# Side-chain substitutions in a minibinder against 4a-hydroxytetrahydrobiopterin dehydratase

The target, 4a-hydroxytetrahydrobiopterin dehydratase from Bacteroidia: MNILIDQGWSEIDSKLIKNYVLTNFVEAINFINLIAESAENMDHHPDLKLYNYKNVRITLTTHSSGRITDKDIDLAKQVDQIYESMK

The starting design, a helical minibinder of 93 residues: GKSKELKKLIEKVKAFNKEKEAFDYKSLLAKGKEALIAAAKKIDKKAAKLLKEIRALVDKYLKDDAELKEIIENFPAGDELVKAIEKFLKKNQ

Predicted starting complex, target first:
């Protein structure tokens, strides 16, 4: 949890939230596609919002539990790894 | 003149934002990743052309504004860009 906060994730209303800025629209779409692959592999899916041309907001929570779980934390780490690989 | 060119630019930014908002990720992905990426490249090509027009007008009429140059470099599509241009115009009457 503390590592995610240090990396720019916010905990709000039992959800993990982070905004990312990509280089352009194509890279934002590539980012979303890679996240979708990780979500399918984990059978755990984030909410994704593409906005303001090249911005992506990721929101993570476990709906069945009504709280943040280890699945949310693990996927958040993978999203950060994907973003770093695209720099 | 100046006012006419800037109004035309604002209309082009609004049209680009409308096209960008019509981008349907799920519909395009259902046609295949190649179709999705091709549509995204079209958006980027239009964005680049629009940025070139914006830079040309700023250089022509509003040169040496570092704040506006930084906004253009980050190119916030949508309402953010329109608001930034309108704020700049009021500031530099």
């Amino acid at each position: 949890m503390n590592i995610l906060i240090d990396q720019g994730w916010s905990e709000i209303d039992s959800k993990l939230i982070k905004n990312y800025v990509l280089t352009n629209f194509v890279e934002a779409i590539n980012f979303i596609n890679l996240i979708a692959e990780s979500a399918e592999n984990m059978d755990h899916h984030p909410d994704l919002k593409l906005y303001n041309y090249k911005n992506v907001r990721i929101t993570l929570t476990t709906h069945s539990s009504g709280r943040i779980t280890d699945k949310d934390i693990d996927l958040a780490k993978q999203v950060d790894q994907i973003y770093e690989s695209m720099k | 003149g100046k006012s006419k060119e800037l109004k035309k630019l604002i209309e082009k930014v609004k049209a680009f934002n409308k096209e960008k908002e019509a981008f349907d990720y799920k519909s395009l992905l259902a046609k295949g990743k190649e179709a999705l990426i091709a549509a995204a490249k079209k958006i980027d090509k239009k964005a680049a052309k629009l940025l070139k027009e914006i830079r040309a007008l700023v250089d022509k009429y509003l040169k040496d504004d570092a704040e506006l140059k930084e906004i253009i470099e980050n190119f916030p599509a949508g309402d953010e860009l329109v608001k930034a241009i309108e704020k700049f115009l009021k500031k530099n009457q």

The site lies along a target helix bearing the hydrophobic Phe25, Val26, Ile29 and Ile32, followed by the polar Asn33 and Glu37. Target Asn24 sits just before this helix, and a neighboring loop carries Asn52, Tyr53 and Lys54 before entering a strand at Asn55.

All structures and binding changes described here are computational predictions, not experimental observations. Each step alters the parent, meaning the best design so far, and is compared with it. Substitutions always refer to the binder.

## Step 1: Y25T+D44N

What happens when binder Tyr25 in helix 2 becomes threonine and Asp44 in helix 3 becomes asparagine?

Result: Predicted affinity falls sharply. In the parent, Tyr25 rests on target Ile29 and Ile32 and hydrogen-bonds to Asn33. Binder Asp44 lies against target Asn24 and Phe25, hydrogen-bonding to Tyr53 and the backbone of Phe25 and Val26. The variant cannot be placed reliably, and this step alone cannot divide the blame.

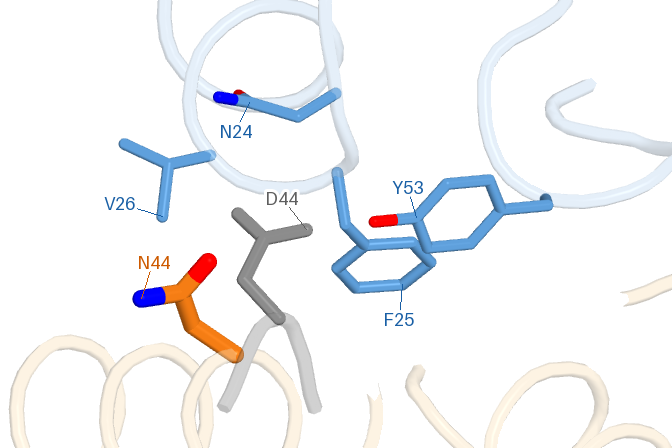
D44N overlaid on the parent's pose, with the old side chain gray, the new one orange, and target Asn24, Phe25, Val26 and Tyr53 blue. These views use one predicted model apiece and draw its polar contacts as dashes; the text goes by what most predictions agree on, which may be fewer bonds.

## Step 2: F75L

How does leucine compare with phenylalanine at binder loop position 75?

Result: Predicted affinity is essentially unchanged, and the parent stays. Phe75 touches target Tyr53, whereas leucine finds no lasting partner, so that contact appears dispensable.

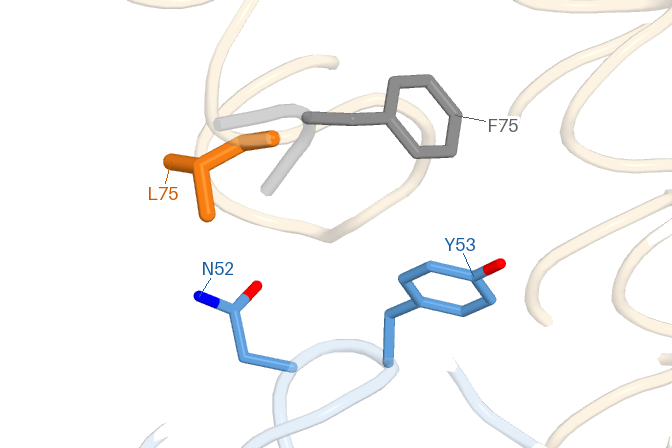
F75L beside target Asn52 and Tyr53.

## Step 3: D44N

What does replacing binder Asp44 with asparagine do by itself?

Result: The variant is a far poorer predicted binder, with no dependable placement on the target. Aspartate's carboxylate suits the exposed backbone NH groups of target Phe25 and Val26 at the start of their helix. Asparagine is similar in size but loses the charge and trades an acceptor oxygen for a donor group, which probably disrupts this helix cap.

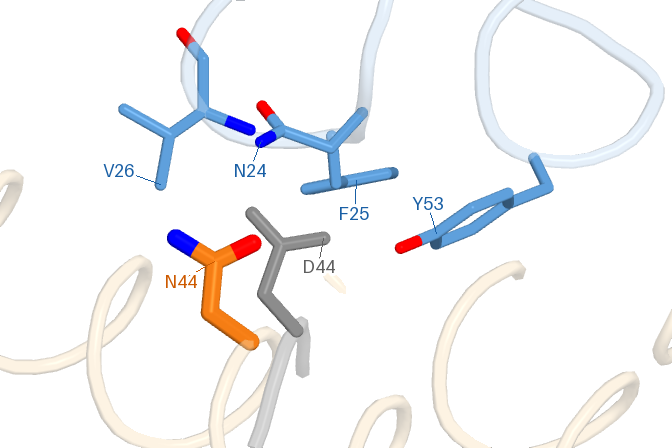
D44N superimposed on the parent's pose, with target Asn24, Phe25, Val26 and Tyr53.

## Step 4: I43R

What if arginine replaces Ile43 in the binder's helix 3?

Result: The substitution is computed to be strongly unfavorable. Isoleucine nestles against the rings of target Phe25 and Tyr53, while the arginine variant has no trustworthy bound structure. Burying a long, charged side chain here is likely costly.

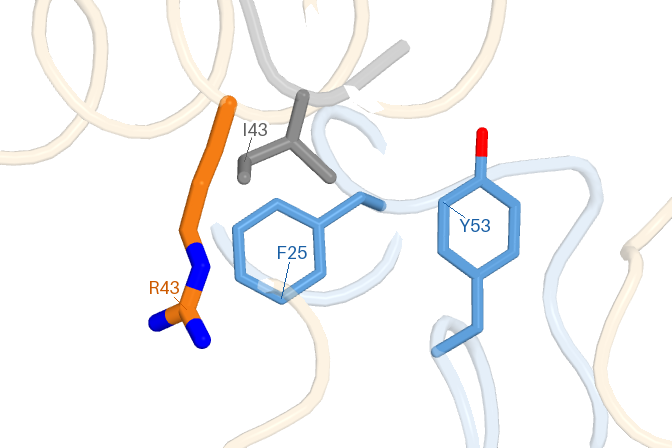
I43R with target Phe25 and Tyr53.

## Step 5: F23Y+A47I

How does the binder fare with tyrosine at loop position 23 and isoleucine at position 47 in helix 3?

Result: It underperforms in silico. In the parent, Phe23 meets target Phe25 and Ile29, and binder Ala47 meets target Tyr53. The variant's placement is uncertain. A hydroxyl in a nonpolar patch or crowding by isoleucine could each be responsible.

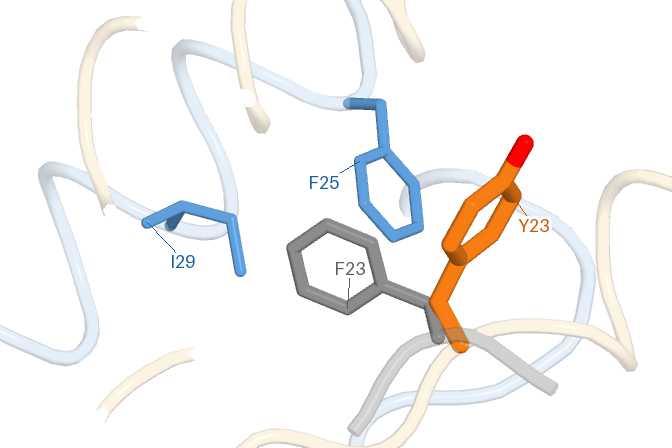
F23Y laid onto the parent's pose, near target Phe25 and Ile29.

## Step 6: A77I

What comes of exchanging the binder's loop residue Ala77 for isoleucine?

Result: The change is computed to be neutral and is not kept. Alanine sits against target Tyr53, while isoleucine only grazes Asn52 and Tyr53. Extra bulk alone seems insufficient here.

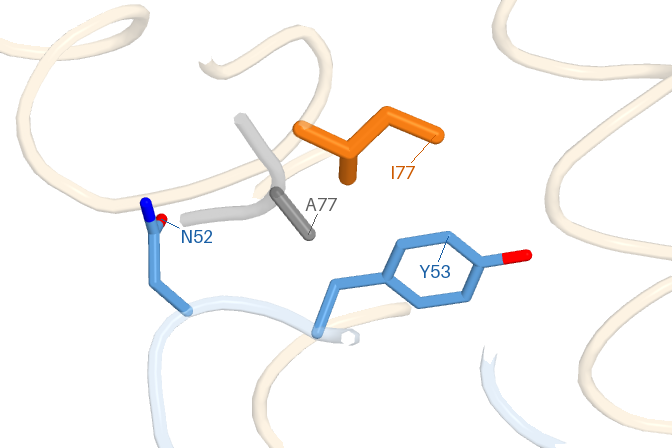
A77I next to target Asn52 and Tyr53.

## Step 7: K20L

What if leucine replaces Lys20 in the binder's helix 1?

Result: Predicted affinity rises, and this variant becomes the parent. Lysine contacts target Tyr53, and leucine keeps that contact while also reaching Phe25. A branched hydrocarbon plausibly covers these rings better, without bringing a charge near them.

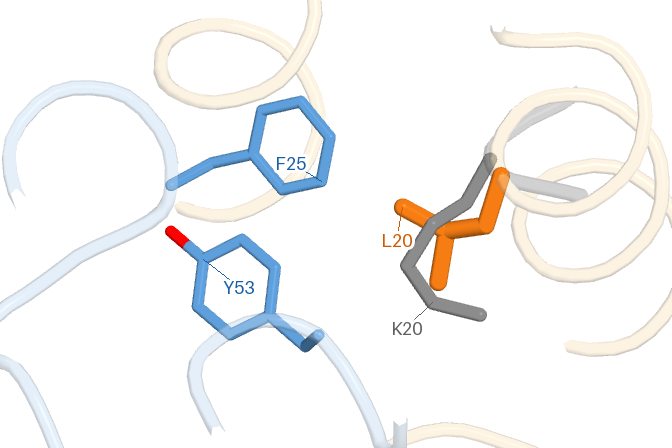
K20L alongside target Phe25 and Tyr53.

## Step 8: L36F+D44N

What is the effect of phenylalanine at 36 together with asparagine at 44, both in the binder's helix 3?

Result: The variant is expected to be a much weaker binder. Leu36 normally leans on target Ile29, but no reliable complex emerges after the change. D44N is damaging enough alone in the predictions that little can be concluded about Phe36.

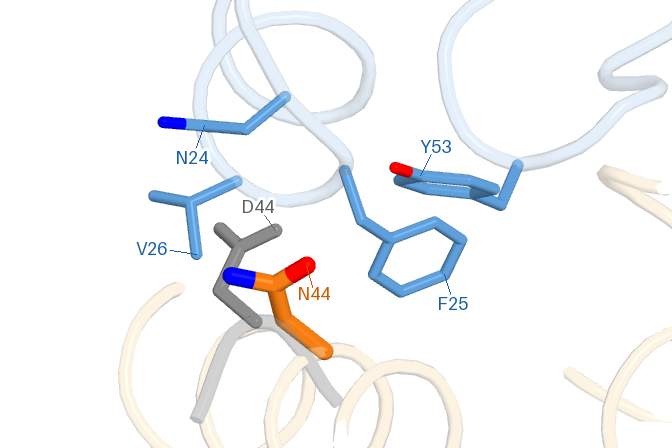
D44N among target Asn24, Phe25, Val26 and Tyr53.

## Step 9: A77L+F88A

What happens when binder Ala77 becomes leucine and Phe88 in helix 5 becomes alanine?

Result: The pair outperforms the parent in silico, and both substitutions are carried forward. Leu77 keeps alanine's contact with target Tyr53, and binder Pro76 now settles against target Lys54. Position 88 has no persistent target contact before or after. Leucine may seat the loop better, but an indirect effect of F88A cannot be excluded.

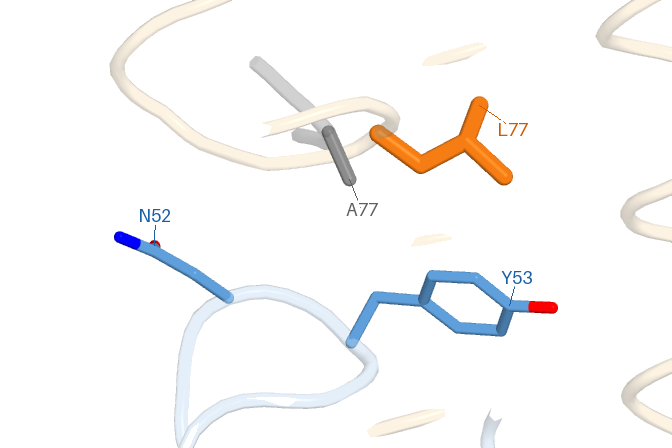
A77L with target Asn52 and Tyr53.

## Step 10: E73D

What does shortening Glu73 to aspartate do in the binder's helix 4?

Result: The variant performs about like the parent in silico and is set aside. Glutamate has no stable partner, and aspartate merely brushes target Lys54, apparently too loosely for the opposite charges to matter.

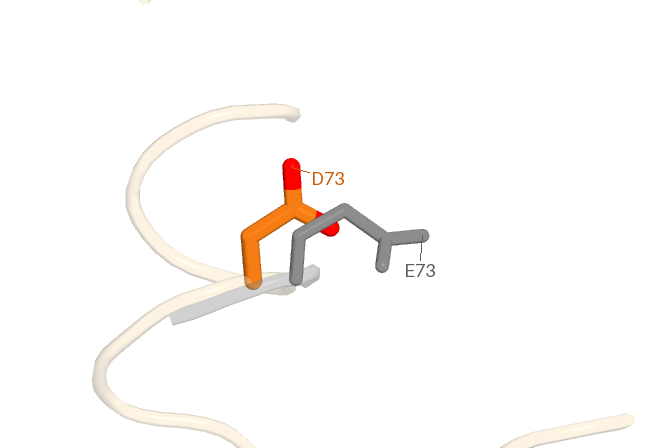
E73D, with no target residue close enough to be drawn.

## Step 11: Y25F+D44N

How does the binder respond to phenylalanine at 25 combined with asparagine at 44?

Result: It underperforms by a wide margin in silico, and its bound position is unresolved. Y25F removes the hydroxyl that bonds to target Asn33, while D44N removes the carboxylate at the start of the target helix. The latter could account for the drop alone.

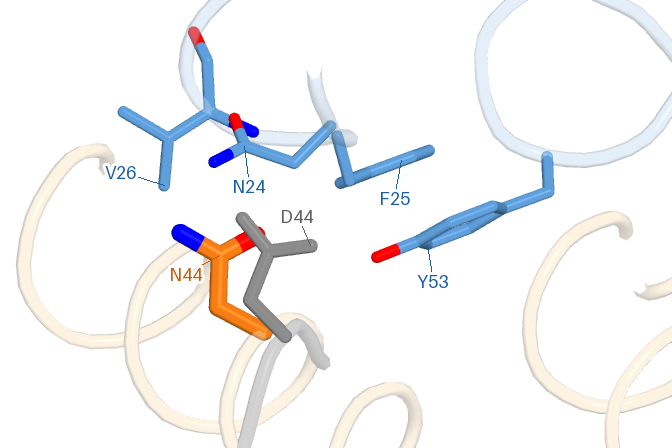
D44N placed on the parent's pose, facing target Asn24, Phe25, Val26 and Tyr53.

## Step 12: K33N+N74W

What if binder Lys33 in helix 3 becomes asparagine and Asn74 in helix 4 becomes tryptophan?

Result: The combination is computed to be unfavorable. Binder position 33 trades a salt bridge with target Glu37 for a hydrogen bond to target Asn33. Position 74, previously unengaged, skims target Val21, Lys54 and Asn55, and binder Phe75 also reaches Asn55. These additions may not repay the lost charge pair, though neither substitution is tested alone.

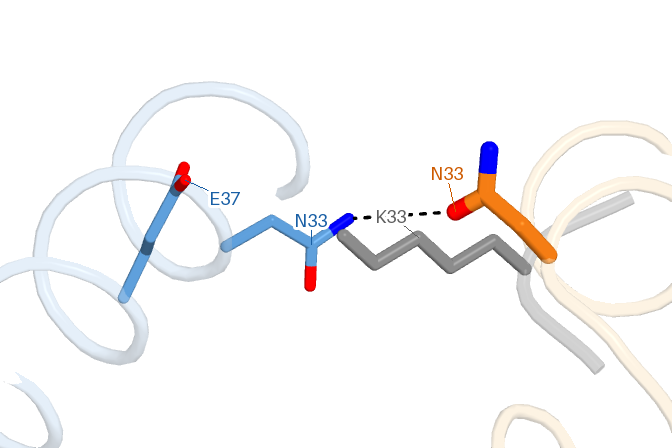
K33N near target Asn33 and Glu37.

## Step 13: L20F+I37V

What follows from enlarging binder Leu20 to phenylalanine while trimming Ile37 in helix 3 to valine?

Result: Predicted affinity falls steeply. Phe20 retains contact with target Phe25 and Tyr53 and adds Leu50 and Tyr51. Binder Val37 keeps isoleucine's faint contacts with target Val26 and Asn30 but loses those with Ile29 and Asn33. The contacts do not explain so large a loss, and either substitution may contribute.

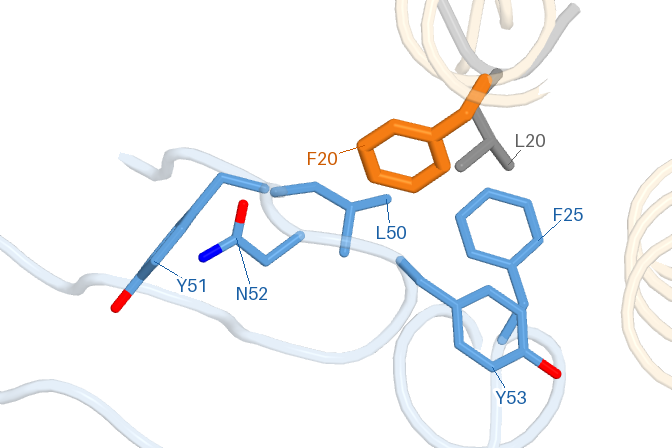
L20F with target Phe25, Leu50, Tyr51, Asn52 and Tyr53.

## Step 14: A40L

How does leucine compare with alanine at position 40 in the binder's helix 3?

Result: Leucine gives a far poorer predicted binder. The alanine methyl fits against target Phe25 and Val26, and the variant adopts no convincing bound arrangement. A larger side chain probably pushes the helices apart.

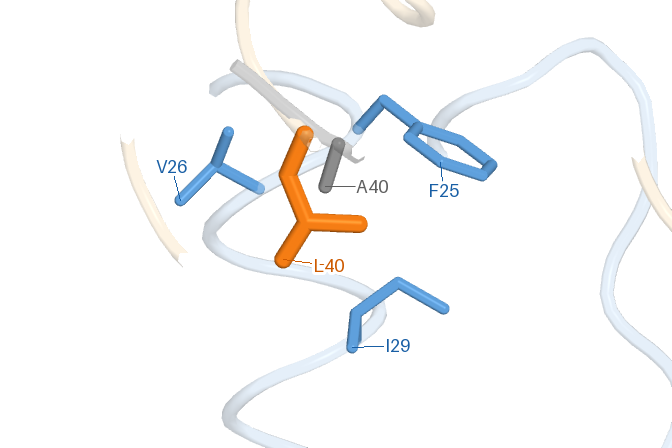
A40L opposite target Phe25, Val26 and Ile29.

## Step 15: L77F

What does phenylalanine do in place of the binder's loop residue Leu77?

Result: The variant is expected to be a stronger binder and becomes the parent. Both side chains contact target Tyr53, but the surroundings shift. Binder Glu73 and Asn74 gain backbone hydrogen bonds to target Lys54 and Asn55, respectively, and binder Phe75 comes to rest on Asn55. Meanwhile, binder Phe16 loses target Tyr53, and binder Phe23 loses target Ile29. Aromatic packing may draw this binder segment toward the target's loop and strand.

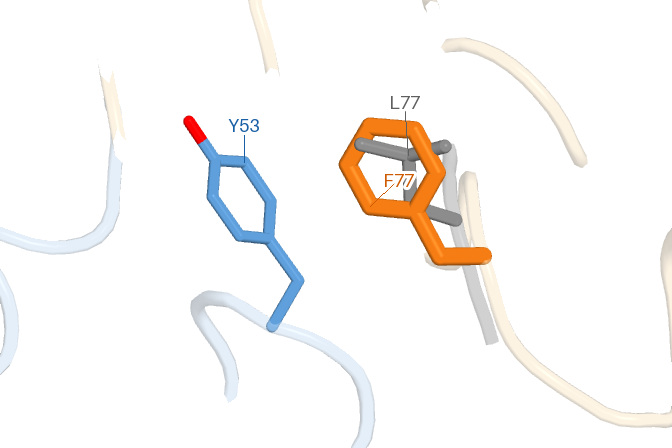
L77F beside target Tyr53.

## Step 16: A47M

What if methionine replaces Ala47 in the binder's helix 3?

Result: Predicted affinity falls. Methionine still touches target Tyr53, and binder Phe23 and Tyr25 gain packing with target Ile29 and Asn33, respectively. However, binder residues 73 to 75 lose their hold on target Lys54 and Asn55. The longer side chain may tilt the binder away from that edge.

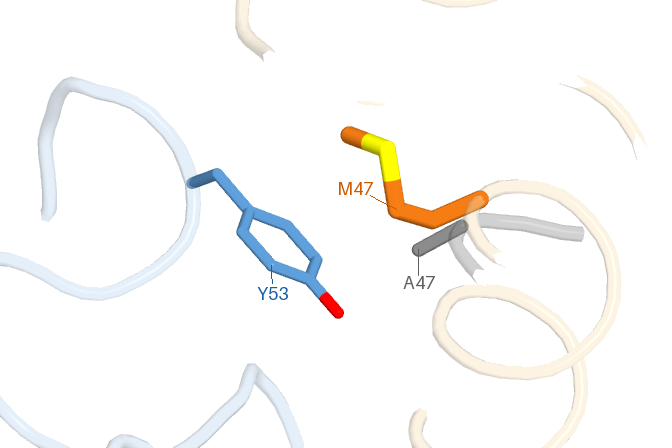
A47M next to target Tyr53.

## Step 17: K41F+F77A

How does the binder fare with phenylalanine at 41 in helix 3 and alanine again at 77?

Result: It is a poorer predicted binder. Position 41 still contacts target Val26, while binder Ala77 touches target Tyr53 and makes a backbone hydrogen bond to Asn52. Binder Phe16 and Phe23 recover their earlier contacts, but the links to target Lys54 and Asn55 vanish. This reversal of step 15 points toward F77A, although K41F is not isolated.

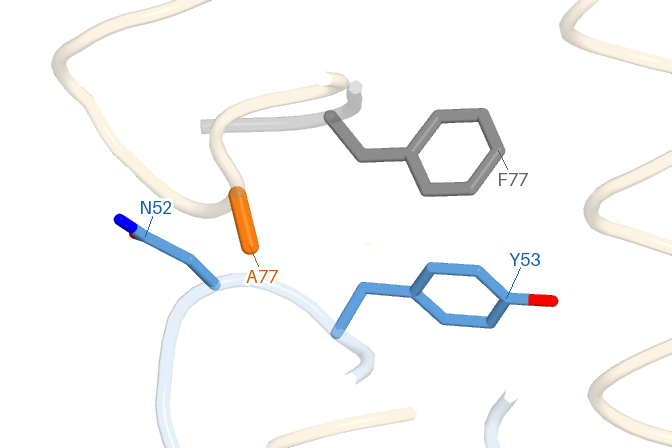
F77A with target Asn52 and Tyr53.

## Step 18: Y25F

What does changing binder Tyr25 to phenylalanine do by itself?

Result: The substitution is computed to be unfavorable. The ring still covers target Ile29 and Ile32, but the hydrogen bond to target Asn33 is gone. Since only the hydroxyl differs, that bond is the likely reason.

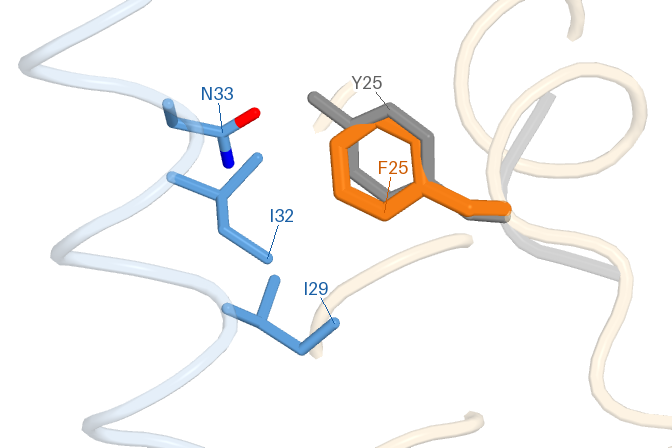
Y25F near target Ile29, Ile32 and Asn33.

## Step 19: N74E

What happens when glutamate replaces Asn74 in the binder's helix 4?

Result: Predicted affinity holds about level, and the parent is retained. The backbone hydrogen bond to target Asn55 gives way to glancing contacts with Val21, Lys54 and Asn55. Binder Phe16 and Tyr25 gain packing with target Tyr53 and Asn33, respectively, which may compensate.

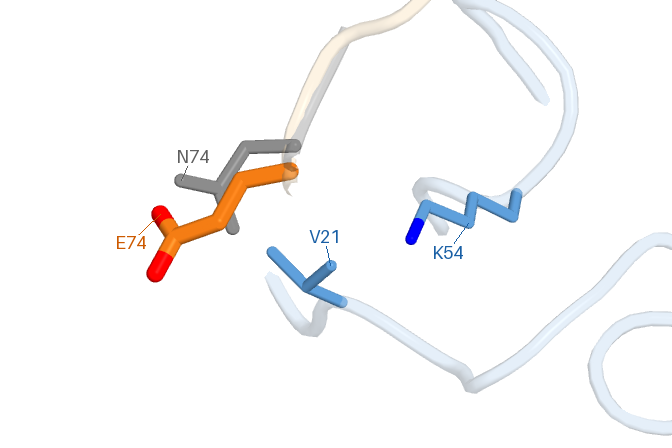
N74E alongside target Val21 and Lys54.

## Which design ranks highest?

The design from step 15 carries K20L+A77F+F88A relative to the start and is a far better predicted binder, with a confidently modelled interface.

Its sequence: GKSKELKKLIEKVKAFNKELEAFDYKSLLAKGKEALIAAAKKIDKKAAKLLKEIRALVDKYLKDDAELKEIIENFPFGDELVKAIEKALKKNQ

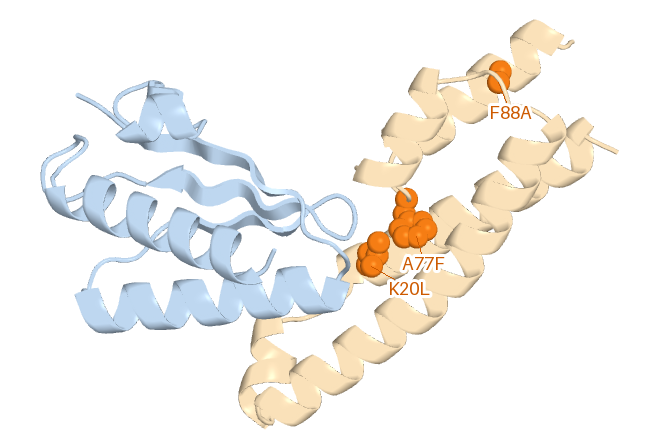
The final complex, with the target pale blue, the binder pale orange, and side chains that differ from the start as orange spheres.

## What does this target want from a binder?

The predictions favor a hydrophobic face with precisely placed polar groups. Binder Asp44 caps the target helix at Phe25 and Val26 and bonds to Tyr53, and every variant with asparagine there is computed to be far weaker. Binder position 25 prefers tyrosine, whose ring covers target Ile29 and Ile32 while its hydroxyl reaches Asn33.

Around target Phe25 and Tyr53, the favored binder residues are Leu20, Ile43 and Phe77. Lysine at 20 and especially arginine at 43 are computed to do worse. Binder positions 40 and 47 are best kept as alanine, since the larger replacements tried lower predicted affinity.

Keeping binder Phe23, Lys33, Leu36, Ile37 and Lys41 is prudent, though they change only in pairs, and the separate value of Ala88 is likewise unknown. Binder positions 73 to 75 tolerate the single substitutions tried. Overall, the predictions favor preserving the carboxylate and hydroxyl, covering the target's aromatic rings with well-fitting nonpolar side chains, and avoiding bulk where the binder's helix 3 runs closest to the target.